# Nanobody replacements against a PAS domain-containing protein

The target is a PAS domain-containing protein from Paracoccaceae.

Target sequence: MLSSLRTYWDRLRAGRIAPYRAEIDPRQFEQALENMFIVEKLAPDNLRIRLAGMKICEMMGMEVRGMQPSCLIDEPDRTRFGRLVNLVMSEPAVVELSLSAQNRAGTYRASMLMMPLRSDFGDINRVIGCTSGGGEIFAAPLAFQIDEVAVSPVEPGPAPTPTAAQLPDIEAKALMPGFAEPASSFASAAPKLRSIDGNPNAPSTPRGATKLRVIDGK

Starting nanobody, numbered sequentially along the chain: EVQLLESGGGEVQPGGSLRLSCAASGSISSIFMMSWYRQAPGKQREWVSTIFRSGNTEYAESVKGRFTISRDNAKNTLYLQMSSLRAEDTAVYYCARPKGKVILSDLSDYYWGQGTLVTVKP

A model of the two together, with the target as the first chain:
């Protein structure tokens, strides 16, 4: 599962440093969807989970979308994990983790893979992640610690072969609701619900939640 | 072939300081990461610190706050500044660079220097 997703990511980037977030087609990795997550970097100290499969939420015992990715890891490794997520984007690099969580029934072991993605504007400010663990999750929340870290540099390859970016379609959205880059769902109504937002670059949206402009502007 | 040569080891009193150097035979400016490892007698070689080509650094918990990794790309040299040294820091210190992908604890993933001995005497 993890190796297939890495092979897909590597093929999709086609020699570039990272693929665009919009190029990710969830139909190419259906069996990994419930174990995946996407992180967005909003500011140097502000990372958010934008997407999380059901298995991720089950492991944490809660909905994790909108939370910091550090919620996936328990103390004392939480700060280290935040630095590793930033490492994926800043070097950039592929990071693989070996994770464990102890409970009364024993040790739950998992692996995590993290790879960089570009925004529509070319910035490397997103991470696609995926977990792979054994068995059913019956003792959530899992208190993961980091047992090992593997880091792989991302190197430019030969000139990219032209490949048309795949647009998300209805079937892709049905596989994982919200997987496609979100349009403002509140702005799907008539333009007067968004009349103060008629200029994409104008600061007319609510403060802090001007995610549509900031996200698209990156 | 990659060649790495450590120097700067020696004897020091507890609480003392040493600066280790690792001279590389080629340019280090584009090397993805370089690391220090150490091996105490009778123990496995353990990770100490890493510096990435971006300048980001990571440290083992046992040395954090006491050791500083750095590099000088013009001199093709990696450094480890060690301070507040303790008896448990006694080891042969190795400079390492990855062959490619690396598990931080996997010794087969690296090119190694010959090591430099650090002894912290009571």
């Amino acid at each position: 599962m993890l190796s297939s997703l890495r092979t897909y990511w590597d093929r999709l980037r086609a020699g570039r440093i990272a693929p665009y977030r919009a190029e990710i087609d969830p139909r190419q990795f259906e069996q990994a969807l419930e174990n995946m997550f996407i992180v967005e970097k909003l500011a140097p100290d502000n990372l958010r989970i934008r997407l999380a499969g059901m298995k991720i939420c089950e492991m944490m015992g809660m909905e994790v979308r909108g939370m910091q990715p550090s919620c996936l890891i328990d103390e004392p490794d939480r700060t280290r994990f935040g630095r590793l997520v930033n490492l994926v984007m800043s070097e950039p690099a592929v990071v693989e983790l070996s994770l464990s969580a102890q409970n009364r029934a024993g040790t739950y072991r998992a692996s995590m893979l993290m790879m960089p993605l570009r925004s529509d504007f070319g910035d490397i400010n997103r991470v696609i992640g995926c977990t792979s663990g054994g068995g059913e999750i019956f003792a959530a929340p899992l208190a993961f610690q980091i047992d090992e870290v593997a880091v792989s540099p991302v190197e430019p390859g030969p000139a990219p072969t032209p490949t048309a970016a795949q647009l998300p379609d209805i079937e892709a959205k049905a596989l994982m609701p919200g997987f496609a880059e979100p349009a403002s769902s509140f702005a799907s109504a008539a333009p007067k619900l968004r009349s103060i937002d008629g200029n994409p670059n104008a600061p007319s949206t609510p403060r802090g939640a001007t995610k549509l402009r900031v996200i698209d502007g990156k | 072939e990659v060649q790495l040569l450590e120097s700067g080891g020696g004897e020091v009193q507890p609480g003392g300081s040493l600066r280790l150097s690792c001279a590389a035979s080629g340019s280090i400016s584009s090397i993805f990461m370089m690391s220090w490892y150490r091996q105490a007698p009778g123990k496995q070689r353990e990770w100490v610190s890493t510096i990435f080509r971006s300048g980001n650094t990571e440290y083992a918990e046992s040395v954090k706050g006491r050791f500083t990794i750095s590099r000088d790309n013009a001199k093709n040299t990696l450094y480890l500044q060690m301070s507040s040294l303790r008896a448990e820091d006694t080891a042969v210190y190795y400079c390492a660079r990855p062959k490619g992908k690396v598990i931080l604890s996997d010794l087969s993933d690296y090119y190694w220097g010959q090591g430099t001995l650090v002894t912290v005497k009571p």

All structures and effects of replacements described here are computed predictions, not measurements.

## The CDR loops on the target's helix and strands

Q: Which direction does predicted affinity move with L104N in the template, meaning the best design so far, here the starting nanobody?

A: Sharply downward. In CDR3, L104 packs against V149 on a target strand, and their backbones share a hydrogen bond. The mutant has no reliable pose. Asparagine could make the same backbone bond, so the loss probably reflects leucine's hydrophobic packing.

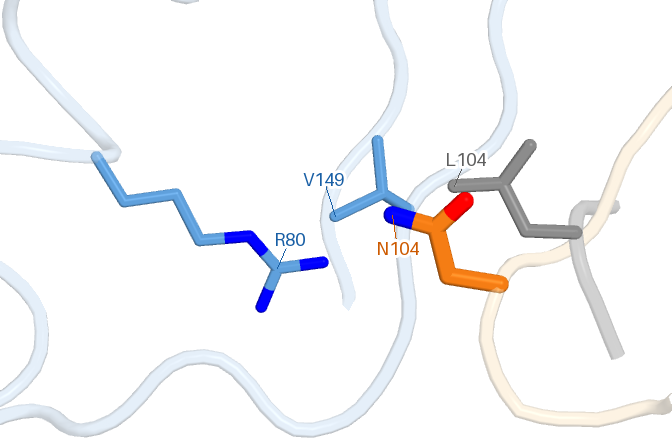
L104N near target R80 and V149, with the old side chain gray, the new one orange and target residues blue. The close-ups each come from a single predicted structure, whose polar contacts are dashed; the text goes by what most predictions agree on, which may be fewer bonds.

Q: Do R53F and S54T together improve predicted affinity?

A: No, it drops steeply. In the template's CDR2, R53 forms a salt bridge with target E155, and S54 hydrogen-bonds to target E91. Phenylalanine removes the charge and threonine adds a methyl group. The mutant cannot be placed confidently, and either replacement may be responsible.

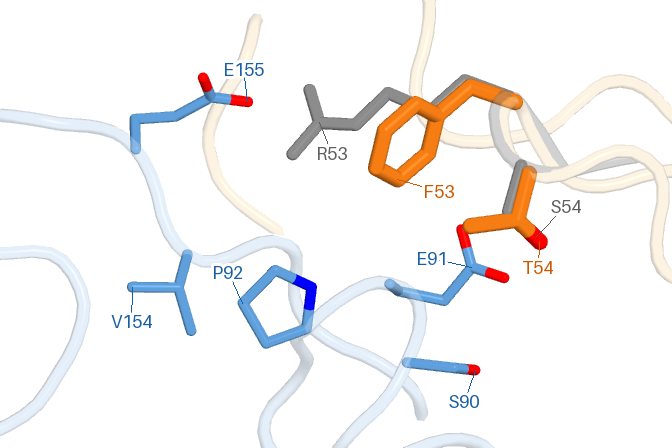
R53F and S54T overlaid on the template's pose, near target E91 and E155.

Q: If F32G were the only difference from the template, would predicted binding remain the same?

A: No, it would decrease greatly. The F32 ring in CDR1 rests against target E91, A93, V151 and P153, spanning the helix end and a strand. Glycine leaves that space empty, which plausibly explains why no dependable pose emerges.

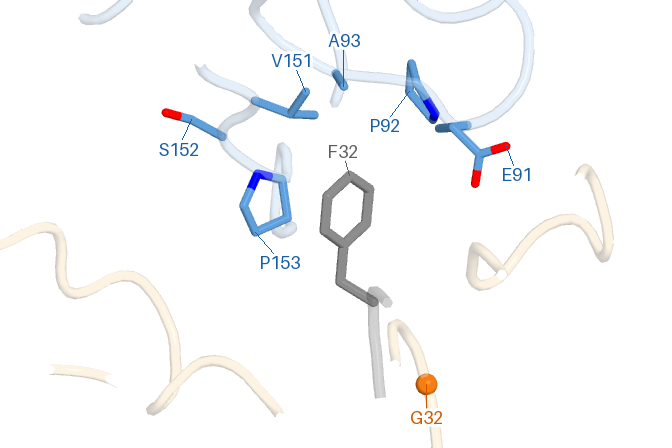
F32G overlaid on the template's pose, near target E91, A93, V151 and P153.

Q: Which way does modelled affinity move with R53V and S105Y?

A: Far downward. Valine cannot keep the salt bridge to target E155, while tyrosine adds bulk where CDR3's S105 only grazes target E148. The pose is uncertain, and the two effects cannot be separated.

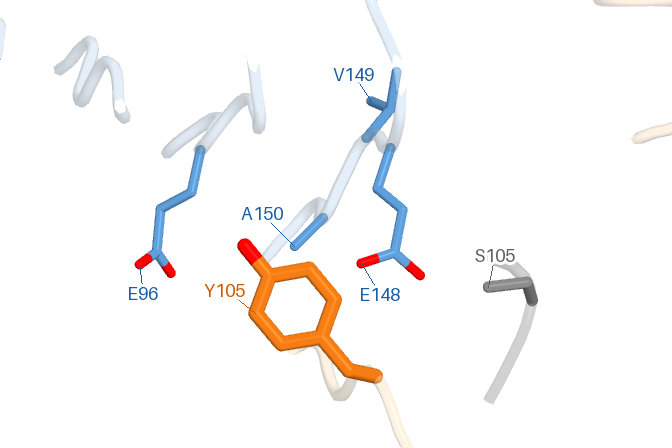
S105Y overlaid on the template's pose, near target E96, E148 and A150.

Q: Could you tell me whether S54K improves predicted affinity?

A: No, it drops. The binder's S54 hydrogen-bonds to target E91 through both backbone and side chain. Lysine might seem a natural partner for glutamate, but the mutant finds no convincing pose, suggesting that a short, close-fitting side chain matters more here than opposite charge.

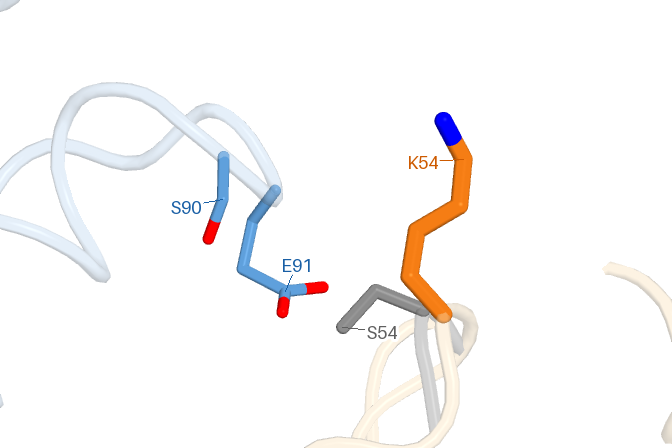
S54K overlaid on the template's pose, near target S90 and E91.

Q: If V102D and S105R were the only changes, would computed binding remain the same?

A: No, it would fall a long way. The binder's V102 pairs backbone to backbone with target V151. Aspartate suits strand geometry less well than valine and may upset that pairing. However, the mutant's placement is unresolved, and the arginine replacing S105 beside target E148 could also contribute.

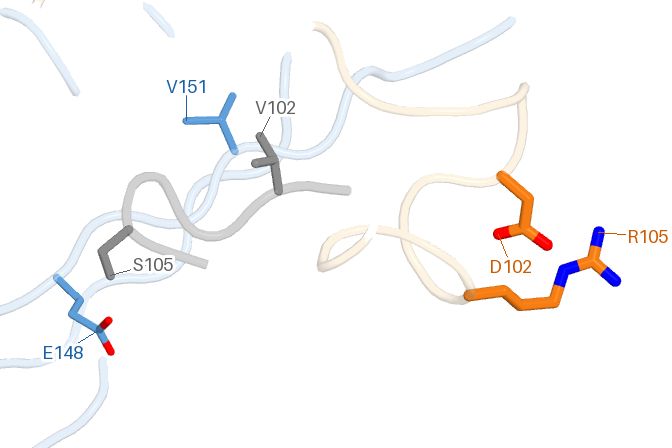
V102D and S105R overlaid on the template's pose, near target E148 and V151.

Q: Which direction does predicted affinity move with I103W?

A: Nowhere; it stays about level. The binder's I103 lies against target E148, and tryptophan extends that contact to target E96, V149 and A150. This partly acidic surface apparently has room for a large ring without rewarding it. The template keeps isoleucine.

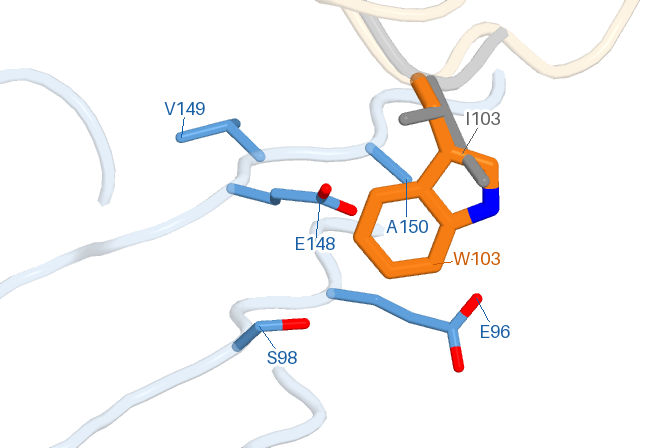
I103W beside target E96, E148, V149 and A150.

## CDR2 and the charged contacts

Q: Do N56S and S105R together improve modelled affinity?

A: No, it declines. In the template, N56 hydrogen-bonds to S90 and E91 on the target helix, and S105 brushes target E148. No trustworthy pose shows what the new residues do. S105R has now appeared in two losing mutants, but never alone, so its share is unknown.

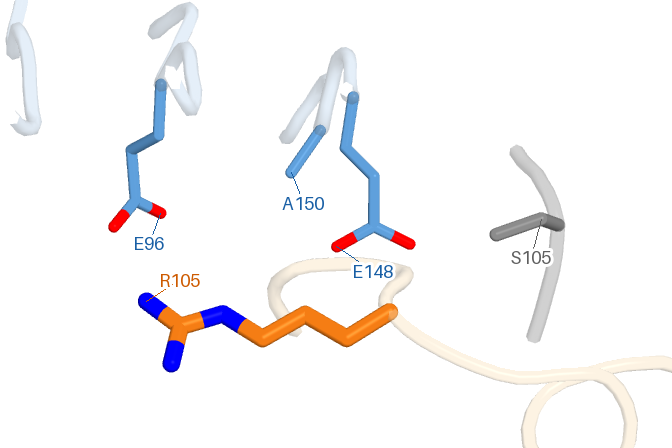
S105R overlaid on the template's pose, near target E96, E148 and A150.

Q: With R53Y and G100I as the only differences, would predicted binding remain the same?

A: No, it would decrease sharply. Tyrosine gives up the salt bridge to target E155, and isoleucine adds bulk where CDR3's G100 just reaches target P153. No pose is well supported. Losing R53 again accompanies a large drop, which suggests that its charge matters, though a second replacement is present each time.

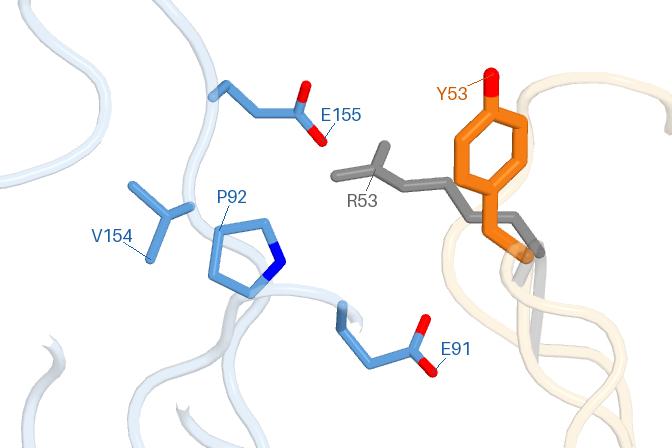
R53Y overlaid on the template's pose, near target E91, V154 and E155.

Q: Which way does computed affinity move with F52N?

A: Steeply downward. The binder's F52 lies against L87 and E91 on the target helix. Small, polar asparagine probably cannot replace the ring's broad nonpolar contact, and the mutant has no clear docking position.

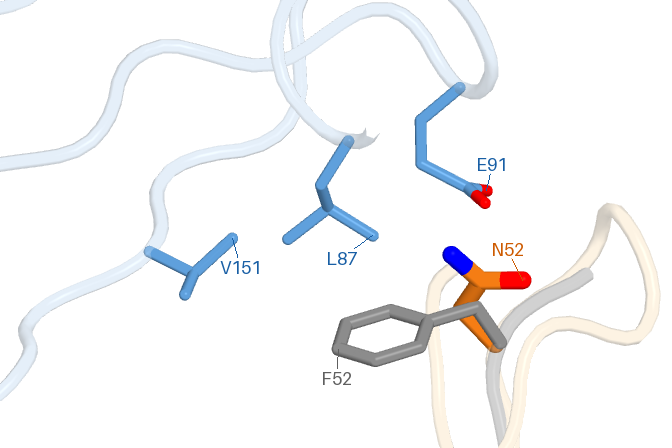
F52N overlaid on the template's pose, near target L87, E91 and V151.

Q: Can you tell me whether E58K with K101G improves predicted affinity?

A: No, it drops heavily. The template has salt bridges from E58 in CDR2 to target R83 and from K101 in CDR3 to target E96. K101 also touches target S152 and sits near the like-charged target R6. Neither bridge can survive these replacements, and either loss could explain why the mutant docks unreliably.

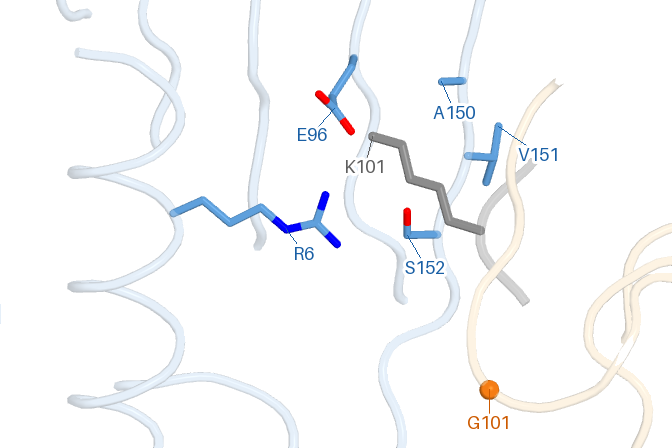
K101G overlaid on the template's pose, near target R6, E96 and S152.

Q: If N56E were the only difference from the template, would predicted binding remain the same?

A: No, it would increase greatly, and this mutant becomes the template. The binder's N56 hydrogen-bonds to target S90 and E91, whereas E56 makes no consistent target contact. Those hydrogen bonds appear dispensable, but the contacts do not explain the gain.

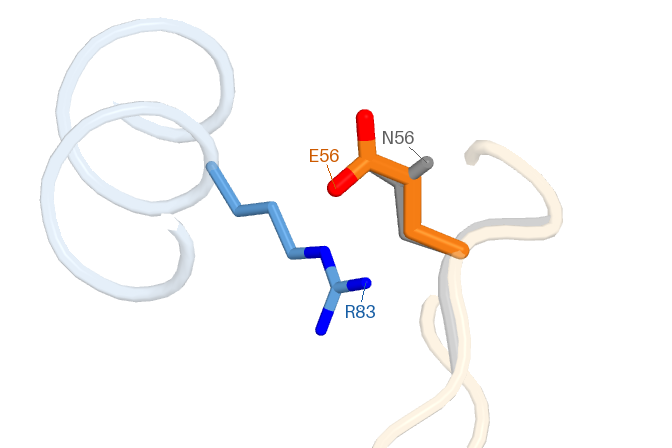
N56E with target R83, the old binder overlaid on the new pose.

Q: Which direction does modelled affinity move with E58D?

A: Nowhere to speak of. In the template, which now carries E56, E58 only skims target R83. The shorter aspartate forms a salt bridge with it, perhaps too exposed to water to add much. The template keeps E58.

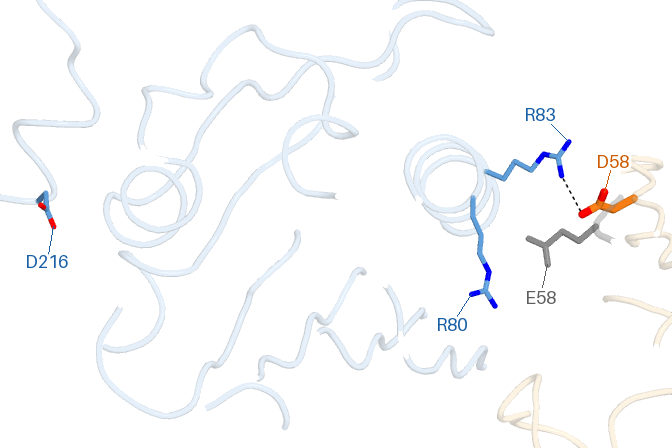
E58D with target R80, R83 and D216.

Q: Does E58N improve predicted affinity?

A: No, it holds about steady. Neutral asparagine turns the faint contact with target R83 into a hydrogen bond. Elsewhere, binder S54 gains a backbone hydrogen bond to target E91, and binder K101 is no longer close to target R6. These changes look favorable but bring no clear benefit, so the template stands.

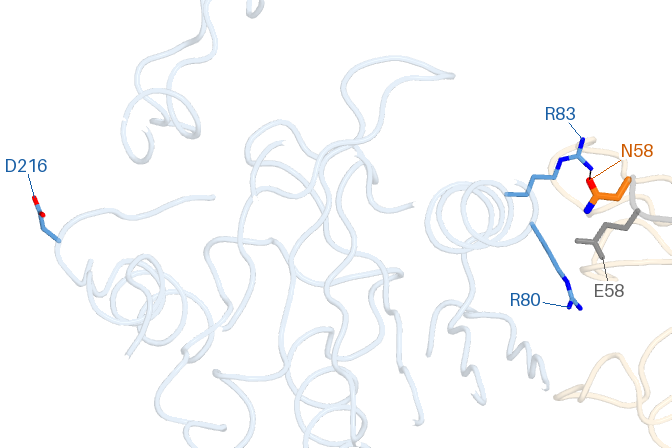
E58N with target R80, R83 and D216.

## CDR3 beside the acidic strands

Q: If E58D and K101R were the only changes, would computed binding remain the same?

A: No, it would increase, and both replacements join E56 in the template. D58 forms a salt bridge with target R83. R101 keeps lysine's contacts with target E96 and S152 without its closeness to target R6. The pose shifts, and binder S54 gains its backbone bond to target E91.

Since E58D alone changes little, the gain points to K101R, at least alongside D58. Arginine's broad charged group may fit target E96 better. The changes at target R6 and binder S54 seem insufficient as an explanation, because E58N produces them too.

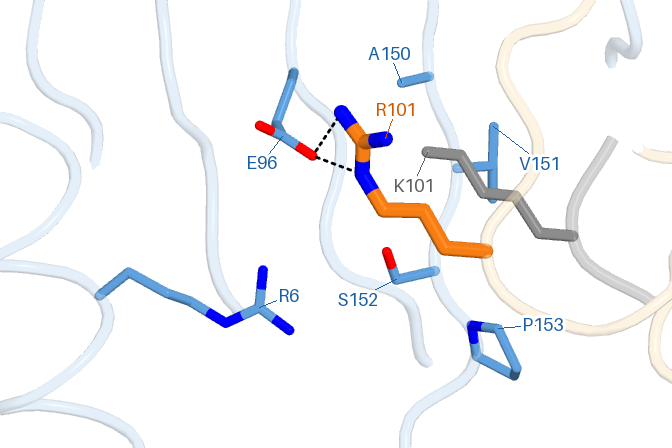
K101R with target R6, E96 and S152.

Q: Which way does predicted affinity move with R53L and R101L?

A: Far downward. In this template, R53 bridges to target E155 and hydrogen-bonds to the backbone of target E91 and V154, while R101 pairs with target E96. Leucine can make none of these side-chain bonds. The mutant lacks a credible pose, and the cost cannot be divided between the two sites.

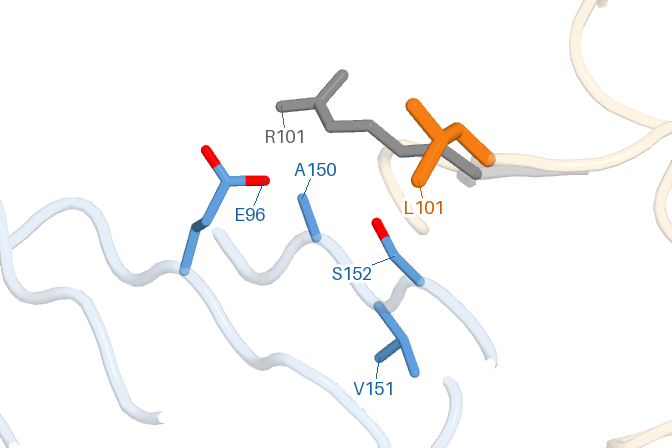
R101L overlaid on the template's pose, near target E96 and S152.

Q: Could you tell me whether S105P improves modelled affinity?

A: No, it falls sharply. The template's S105 now hydrogen-bonds to target E148. Proline has neither a hydroxyl nor a backbone NH, and its rigid ring may distort the loop next to binder L104. Without a reliable pose, both lost bonding and distortion remain possible causes.

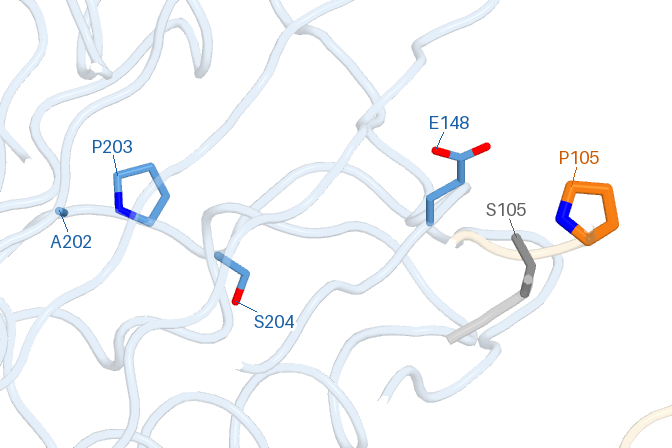
S105P with target E148, A202, P203 and S204.

## The whole interface

The best design carries N56E, E58D and K101R. Its predicted binding is far better than that of the starting nanobody, although the modelled interface is only moderately confident.

Final sequence: EVQLLESGGGEVQPGGSLRLSCAASGSISSIFMMSWYRQAPGKQREWVSTIFRSGETDYAESVKGRFTISRDNAKNTLYLQMSSLRAEDTAVYYCARPKGRVILSDLSDYYWGQGTLVTVKP

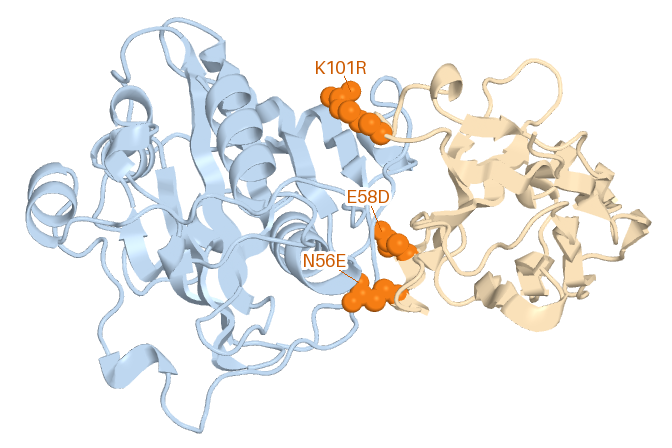
The final complex, with the target pale blue, the binder pale orange and the N56E, E58D and K101R side chains as orange spheres.

The predictions favor a binder with three hydrophobic anchors: F32 against target V151 and P153, F52 against target L87 and E91, and L104 against target V149. Each suffers a large loss when replaced alone by glycine or asparagine. They also favor strand-compatible residues at binder positions 102 and 104, whose backbones pair with target V151 and V149.

Around these anchors, the target's glutamates appear to want arginine at binder positions 53 and 101, facing target E155 and E96, and small serines at 54 and 105, facing target E91 and E148. The evidence for R53 and V102 comes only from double mutants.

At binder position 56, glutamate is strongly favored over asparagine for reasons that remain unclear, especially as it ends up near the like-charged target E91. Binder position 58 accepts glutamate, aspartate or asparagine opposite target R83, and 103 accepts isoleucine or tryptophan. The predictions argue against stripping the hydrophobic anchors, removing the positive charges at 53 and 101, or placing lysine at 54 or proline at 105.